The starting design is a 64-residue minibinder whose two helices lie against the loops of its target, a DUF2141 domain-containing protein from Sphingomonadales.

Target: MNRALLPLLLLPLLGSAPAPDPARLEIALAGLRSTNGDVRLCIWHSPKRFPDGKCEGEGQQIIVRAAAQVAVSVPLAPGDYAVSLLHDENGNGKLDKNLLGIPKEGVGFSQNPKLAFGPPSYAATRFDVTGDTVETIKLKYFL

Starting design: MKKKKEKELKEFLELMEILLRIVKKGLKEAYEMAAEGDEDAFERFLKWAEKRIKRLIKIYKKIQ

This is the structural model for those sequences.
């Protein structure tokens, strides 16, 4: 009787683990220079293709209308994340650049790293979500 | 085509002024990063700046 119960207890542990409870990530934006267009965010769950690659497959894309105060709330599993964002002022869905490759529109990254020499590394932008978390991201405009 | 060349030279000068402004700020940030222990900050800054200068030279050559 006791030997039969031990194998049955191990089967449930091997067969299904409970999903981790979602945490809430609130992302608040600061320093938008206008209310034109949209803000396009990517919540990266992997350093792959960060930040210049497509968000799809490596993160969750969120698009919100630009406004004087912008905050988004996202349920996420506990884990390691980074956020990149673009203030798409003309609404064309991409980061516009001048002939020197300098962004014409605002960009931002979690942890607000220095941005003088191009995009930051994933390591400079990453943060942990273990419970309800707030990240404030400051927009940077080069032009 | 004198009018077209003048417009292209004006646009070139505007790009140069933008680059100088960004390079001035970038130099300050490279110094701060180096002071915080990032010993390669100046080299990365110089490589970034070199790439933009090379592109600016290509733009100028197209006007000639």
């Amino acid at each position: 009787m006791n030997r039969a119960l031990l194998p049955l207890l191990l089967l449930p542990l091997l067969g299904s683990a409970p999903a981790p409870d979602p945490a809430r990530l609130e992302i608040a934006l600061a320093g938008l220079r206008s209310t034109n267009g949209d803000v396009r965010l990517c919540i990266w769950h992997s350093p792959k293709r960060f930040p210049d690659g497509k968000c799809e497959g490596e993160g969750q894309q969120i698009i919100v209308r630009a406004a004087a105060q912008v905050a988004v709330s996202v349920p996420l599993a506990p884990g390691d994340y980074a956020v990149s964002l673009l203030h798409d002022e003309n609404g064309n869905g991409k980061l516009d650049k001048n002939l020197l490759g300098i962004p014409k529109e605002g960009v931002g990254f979690s942890q607000n790293p220095k941005l003088a020499f191009g995009p930051p590394s994933y390591a400079a932008t990453r943060f942990d979500v273990t419970g309800d978390t707030v990240e404030t991201i400051k927009l940077k405009y080069f032009l | 085509m004198k009018k077209k060349k003048e417009k292209e030279l004006k646009e070139f000068l505007e790009l140069m002024e933008i680059l100088l402004r960004i390079v001035k700020k970038g130099l300050k940030e490279a110094y701060e990063m180096a002071a915080e222990g990032d010993e390669d900050a100046f080299e990365r800054f110089l490589k970034w700046a070199e790439k933009r200068i090379k592109r600016l030279i290509k733009i100028y050559k197209k006007i000639q």

Binder residues Leu15, Leu19, Arg55, Leu56 and Ile59 gather around the target's Leu99 and Leu100. On another loop, target Phe117 meets binder Ala30, Met33, Phe45 and Trp48, while binder Glu29 forms a salt bridge with target Lys140. Throughout, residues numbered 98 or higher belong to the target, and the rest to the binder.

Every structure and every effect on binding here is a computational prediction, not a measurement. Each step mutates the working design, meaning the best one so far.

## Step 1: R55E and L56Q

Problem: R55E with L56Q: keep or toss?

Solution: Toss; predicted binding worsens greatly. Arg55 hydrogen-bonds to the backbone of target Leu99, and both original residues rest against Leu100. The variant cannot be placed reliably on the target, so its contacts are unknown, as is each mutation's share of the damage.

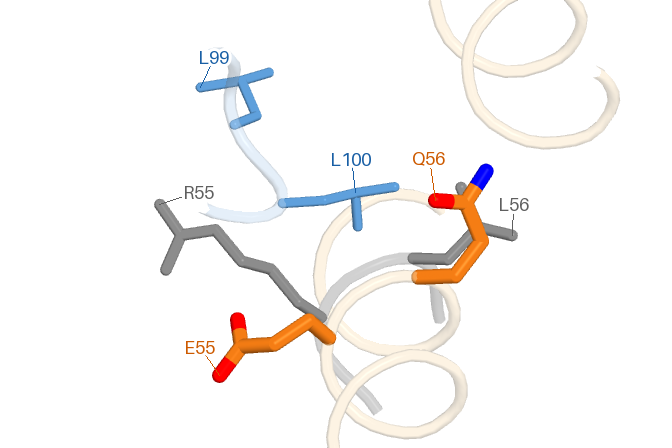
R55E and L56Q beside target Leu99 and Leu100, with old side chains gray, new ones orange and target residues blue. In every panel, a dashed line is a polar contact in that particular model; some don't hold up in repeat predictions, and the text doesn't count them.

## Step 2: L56Q

Problem: Would L56Q alone set this binder back?

Solution: Yes, modelled binding worsens. Glutamine still reaches target Leu100, but binder Leu19 loses its contact there. A polar amide probably suits this greasy patch less well than leucine does.

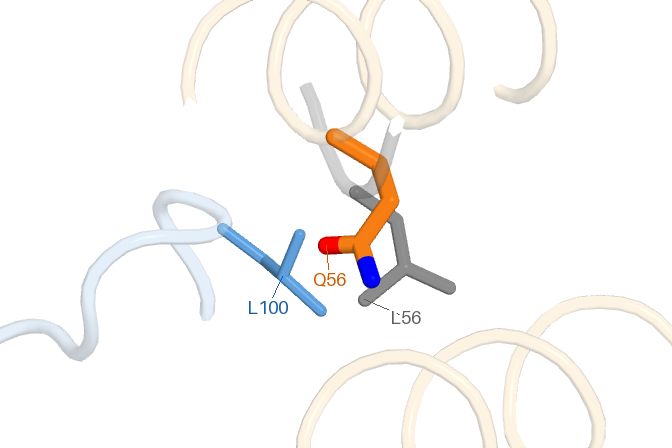
L56Q beside target Leu100.

## Step 3: I18W and E29D

Problem: Where does the variant with I18W and E29D land relative to the working design?

Solution: Far below it in the prediction. Ile18 touches target Leu143, while Glu29 bonds to Lys140 and the Ala116 backbone. Tryptophan may be too bulky or aspartate too short, but no dependable bound structure emerges to settle the matter.

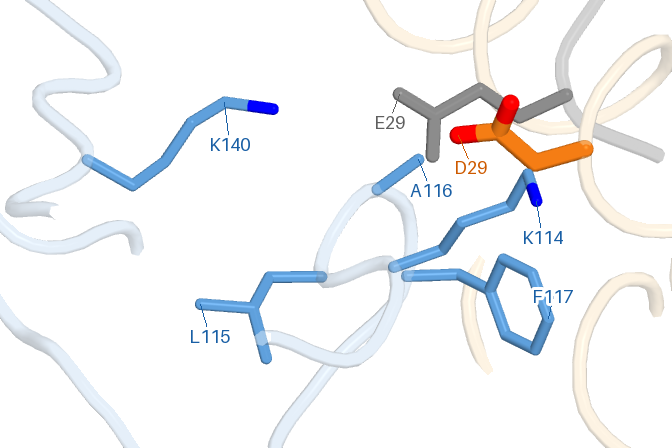
E29D near target Lys114, Ala116 and Lys140.

## Step 4: V23M

Problem: Does V23M do anything to binding at all?

Solution: Yes, it is predicted to strengthen it, and Met23 joins the working design. Neither valine nor methionine touches the target consistently here. Elsewhere, Arg52 gains packing against target Leu100 and Arg55 loses it against Leu99, an exchange that does not clearly explain the gain.

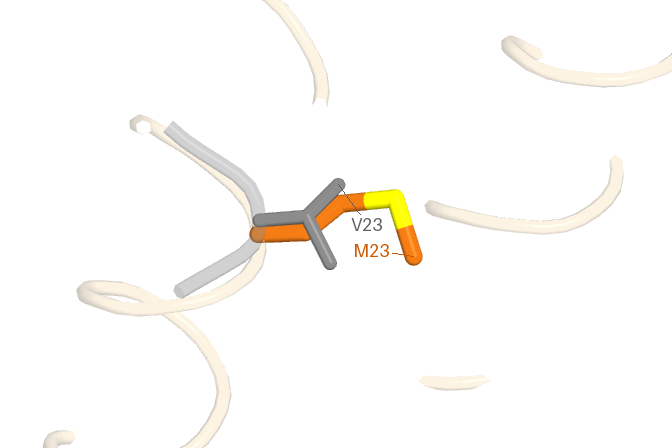
V23M, with no target residue near enough to draw.

## Step 5: I22R

Problem: What does I22R do to binding?

Solution: It strengthens computed binding and is carried forward. Isoleucine lies against target Ile102, whereas arginine reaches Phe142. Arginine's long chain and flat, charged tip pair well with aromatic rings, which may outweigh having the positive Lys140 close by.

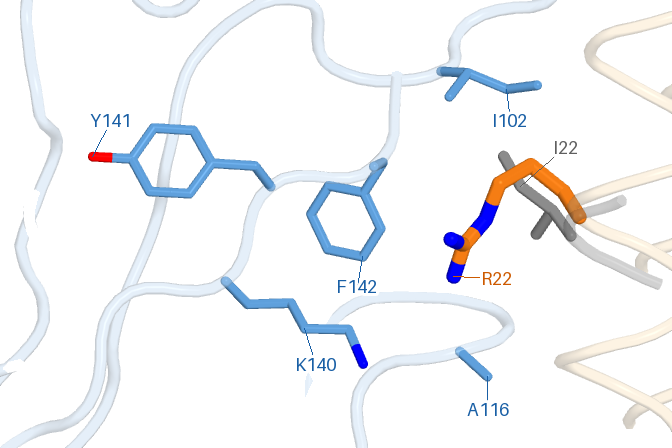
I22R among target Ile102, Lys140 and Phe142.

## Step 6: F45Q

Problem: Is F45Q one to keep or to toss?

Solution: Toss; binding is expected to be much weaker. Phe45 sits against target Phe117. Glutamine keeps that contact, touches Ala116 and hydrogen-bonds to the backbone of Phe117 and Gly118. However, Leu19 leaves Leu100, Met33 leaves Phe117 and Glu29 loses its bond to Ala116. In this sequence, the new bonds apparently do not cover the cost.

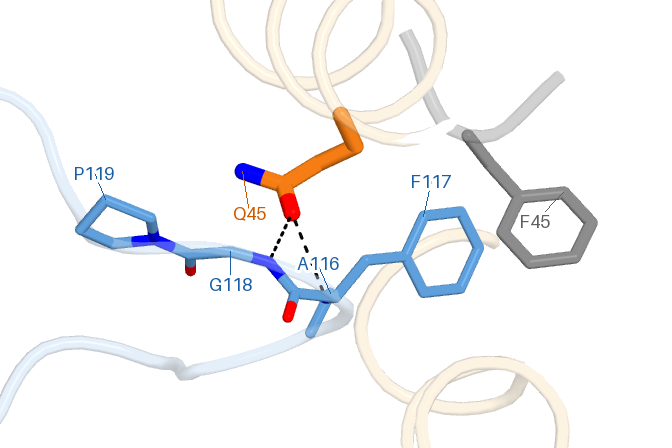
F45Q beside target Ala116, Phe117 and Gly118.

## Step 7: R21L and E29R

Problem: Would R21L with E29R be a move backward?

Solution: No, the prediction is more like standing still, and neither is adopted. Position 21 loses a marginal contact with target Leu143. Arg29 gives up the Lys140 salt bridge and Ala116 hydrogen bond but lies along Lys114, Ala116 and Phe117. Those bonds seem dispensable, at least in this pairing.

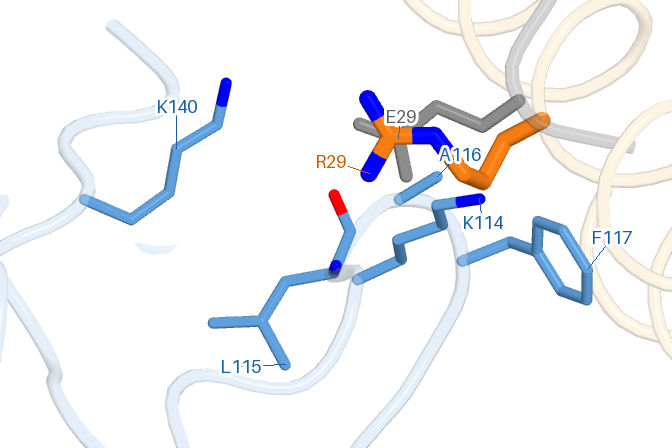
E29R near target Lys114, Ala116, Phe117 and Lys140.

## Step 8: A41I

Problem: Where does A41I stand against the working design?

Solution: Below it in predicted binding. Alanine only grazes target Phe117, and isoleucine makes fuller contact. Yet Ile18 comes away from Leu143, and Glu29 loses its Lys114 contact and Ala116 bond, suggesting that the added bulk shifts the binder.

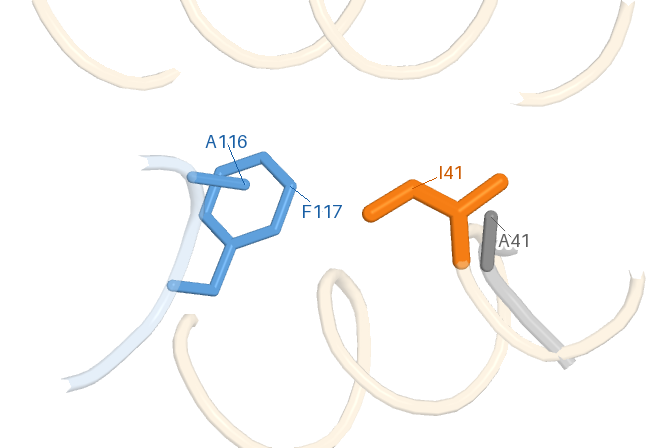
A41I beside target Ala116 and Phe117.

## Step 9: F45H

Problem: Does F45H affect binding at all?

Solution: Yes, it weakens it in the model. Histidine still meets target Phe117, and Trp48 gains a contact with Ile102. The smaller, more polar ring may pack less well than phenylalanine, and it adds no hydrogen bond in return.

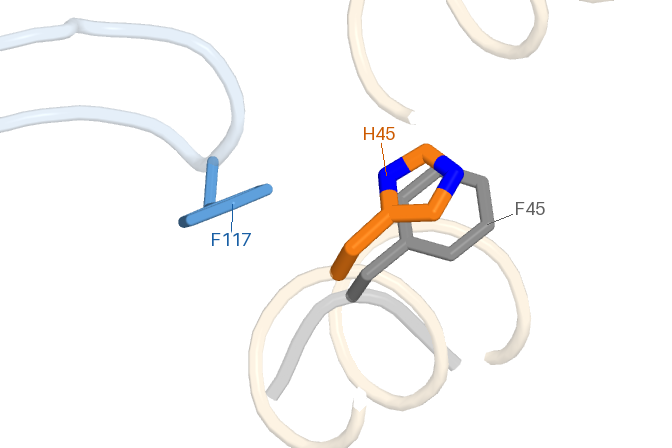
F45H beside target Phe117.

## Step 10: L15A

Problem: What does L15A do to binding?

Solution: It sharply weakens predicted binding. Leucine spans target Asn98, Leu99 and Leu100, while alanine reaches only Leu100. The short side chain probably leaves part of this hydrophobic patch uncovered.

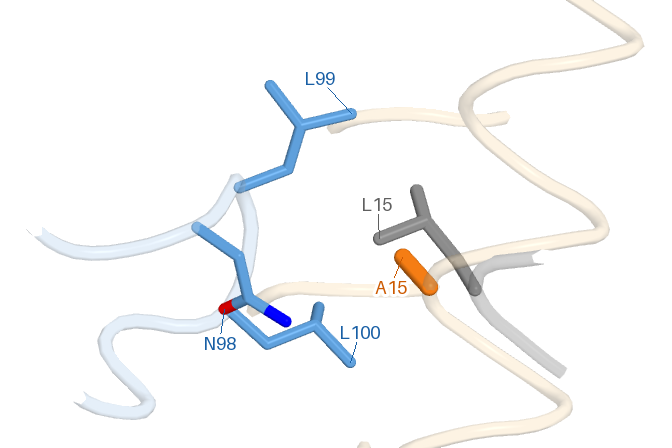
L15A beside target Asn98, Leu99 and Leu100.

## Step 11: M16E and F45Q

Problem: M16E with F45Q: keep or toss?

Solution: Keep; computed binding improves, and both enter the working design. Where phenylalanine rests on target Phe117, Gln45 lies against Leu115 and Ala116 and hydrogen-bonds to the backbone of Ala116, Phe117 and Gly118. Binder Arg22 and Met23 also close on Phe117.

Since F45Q alone fares badly in step 6, M16E makes the difference between the two variants. Position 16 has no consistent target contact as either residue, so its effect is presumably indirect, and the contacts do not reveal how it works.

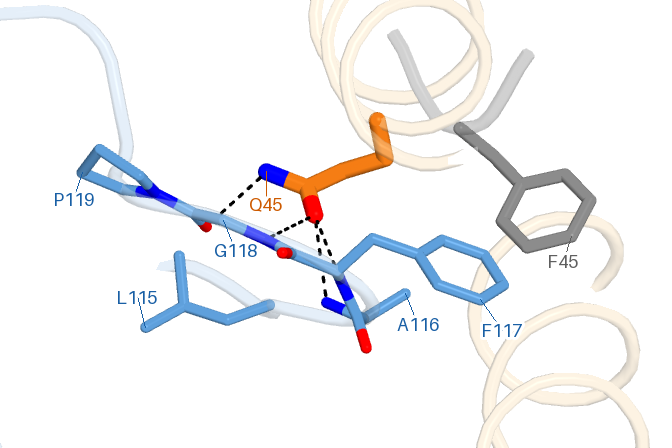
F45Q beside target Leu115 through Pro119, with the old binder laid onto the new pose.

## Step 12: R22M and M23V

Problem: Would R22M with M23V be a setback?

Solution: Yes, modelled binding falls steeply. Met22 touches target Ile102 and Phe142 but cannot supply arginine's hydrogen bonds to the Ala116 and Phe142 backbone. Both positions also lose Phe117. Either mutation could be responsible, or both.

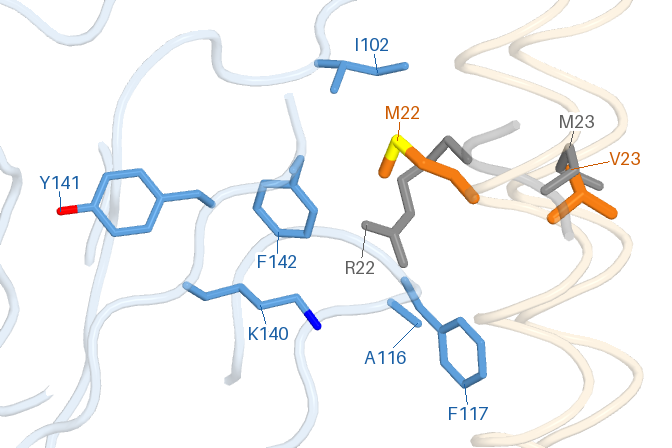
R22M and M23V near target Ile102, Ala116, Phe117 and Phe142.

## Step 13: Q45F

Problem: Where does Q45F land relative to the working design?

Solution: Below it, by prediction. Phenylalanine touches target Phe117 but forfeits glutamine's backbone bonds, and Arg22 and Met23 withdraw from Phe117. With Glu16 present, glutamine is the favored residue, reversing the preference of step 6.

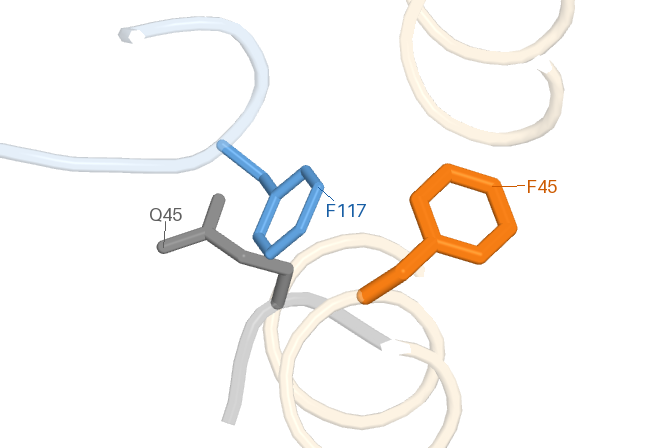
Q45F beside target Phe117, with the old binder laid onto the new pose.

## Step 14: R52K

Problem: Does R52K make any difference to binding?

Solution: Yes, it is expected to weaken it greatly. Arg52 hydrogen-bonds to the backbone of target Leu100, Gly101 and Phe117, bridging two loops. Of these bonds, lysine keeps only the one to Leu100. The charge is unchanged, so arginine's forked tip, which donates several hydrogen bonds at once, is probably what matters.

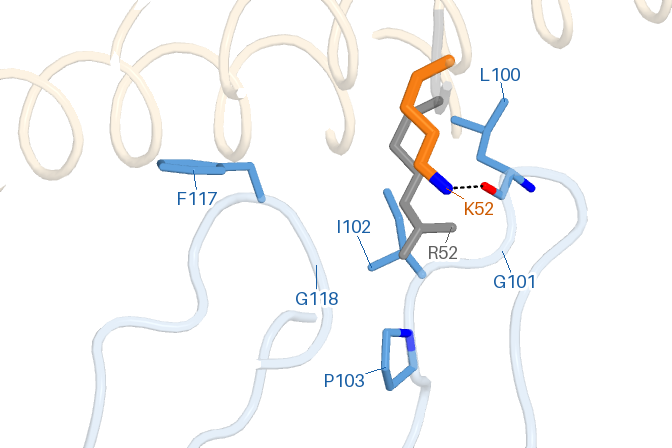
R52K among target Leu100, Gly101, Ile102 and Phe117.

## Step 15: R22I

Problem: What happens to binding with R22I?

Solution: It becomes much weaker in the model. Isoleucine rests against target Ile102 and Phe142 but lacks arginine's backbone bonds and Phe117 contact. With Met23 retained, this isolates the value of Arg22 and suggests that hydrophobic packing alone cannot replace it.

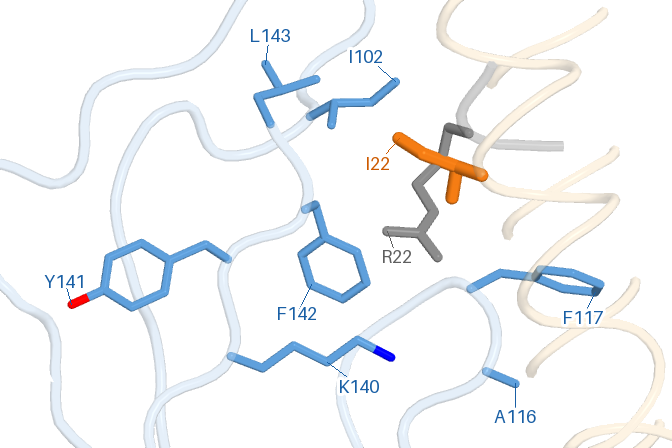
R22I among target Ile102, Ala116, Phe117 and Phe142.

## Step 16: E36Q

Problem: E36Q: keep or toss, as far as binding goes?

Solution: Either; predicted binding is about the same, and the working design retains Glu36. Its salt bridge with target Lys114 dwindles to a glancing touch with glutamine. The pair seems to contribute little, as is common when water competes for the charges.

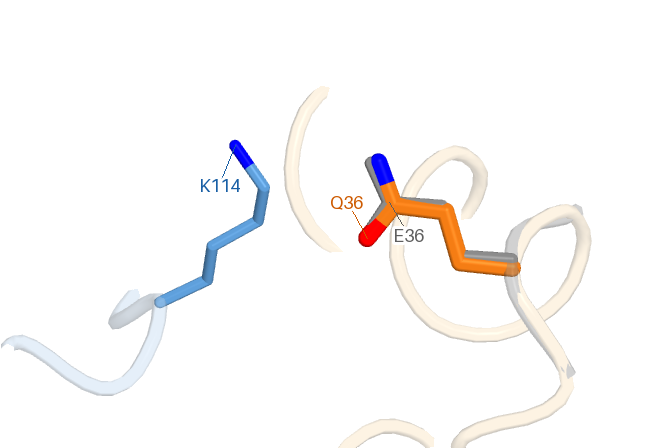
E36Q beside target Lys114.

## Step 17: R52N

Problem: Would R52N take this binder backward?

Solution: Yes, computed binding is far worse. The variant has no trustworthy placement on the target. Asparagine is probably too short to reproduce arginine's bridge from target Leu100 and Gly101 to Phe117.

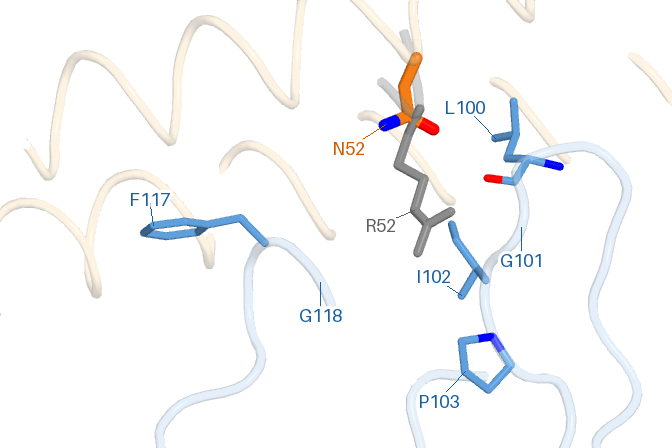
R52N near target Leu100, Gly101, Ile102 and Phe117.

## Step 18: I59D

Problem: How does I59D compare with the working design?

Solution: It falls below it in predicted binding. Isoleucine nestles against target Leu99, which aspartate hardly reaches. A short, charged side chain is likely a poor partner for that leucine.

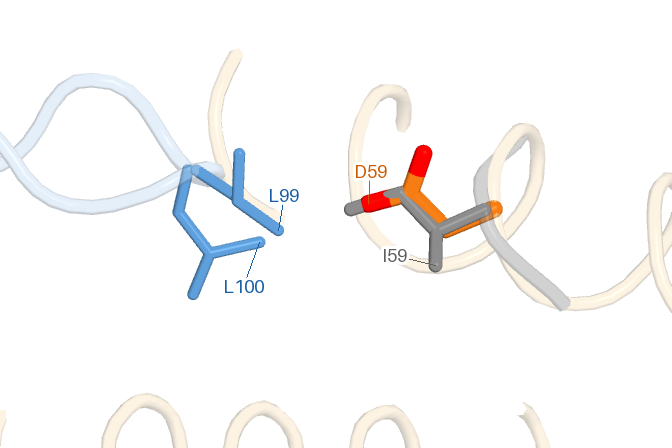
I59D beside target Leu99 and Leu100.

## Step 19: L15R

Problem: What does L15R do to binding?

Solution: It severely weakens modelled binding. Leucine covers target Leu99 and Leu100, whereas arginine merely brushes Leu99, and Arg22 also loses Phe117. Together with L15A, this suggests that the position needs both bulk and hydrophobicity.

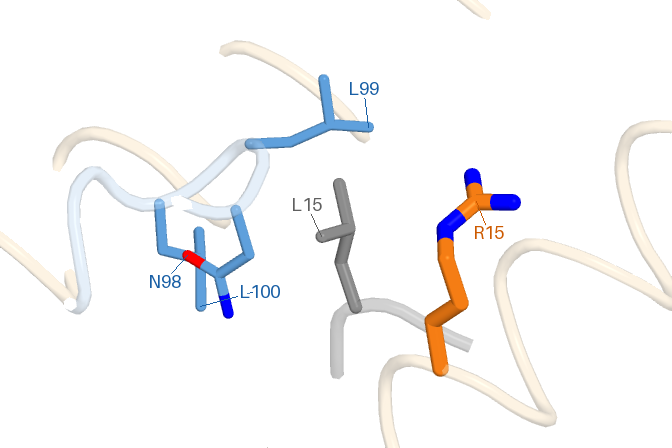
L15R beside target Asn98, Leu99 and Leu100.

## What the target wants

The best design carries M16E, I22R, V23M and F45Q. It is predicted to bind far better than the start, with a confidently modelled interface.

Final design: MKKKKEKELKEFLELEEILLRRMKKGLKEAYEMAAEGDEDAFERQLKWAEKRIKRLIKIYKKIQ

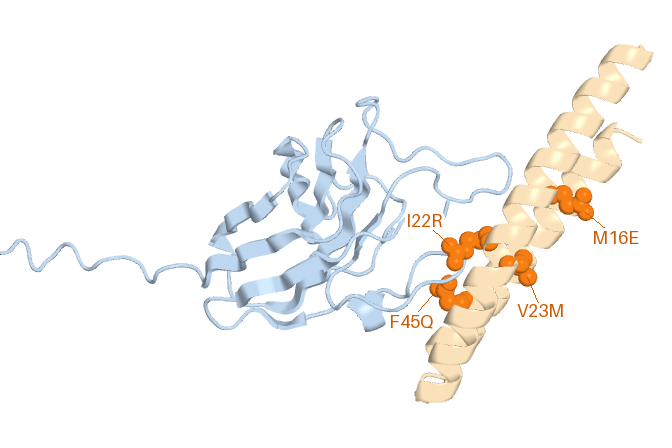
The final complex, with the target pale blue, the binder pale orange and the side chains that differ from the start as orange spheres.

Around target Leu99 and Leu100, the predictions favor sizeable hydrophobic side chains: binder Leu15, Leu56 and Ile59. Every small, polar or charged replacement tried at these positions does worse.

Along the target's loop backbone, they favor long side chains that form several hydrogen bonds. Arg52 links Leu100 and Gly101 to Phe117, Arg22 links Ala116 to Phe142, and Gln45 grips Ala116 through Gly118. Gln45 is favored only alongside Glu16, so the two are best carried together. Methionine is preferred over valine at 23, where it ends up against Phe117.

The salt bridges to target Lys114 and Lys140 appear less important. The predictions argue against lysine or asparagine at 52, a purely hydrophobic residue at 22, histidine at 45 and the extra bulk of isoleucine at 41.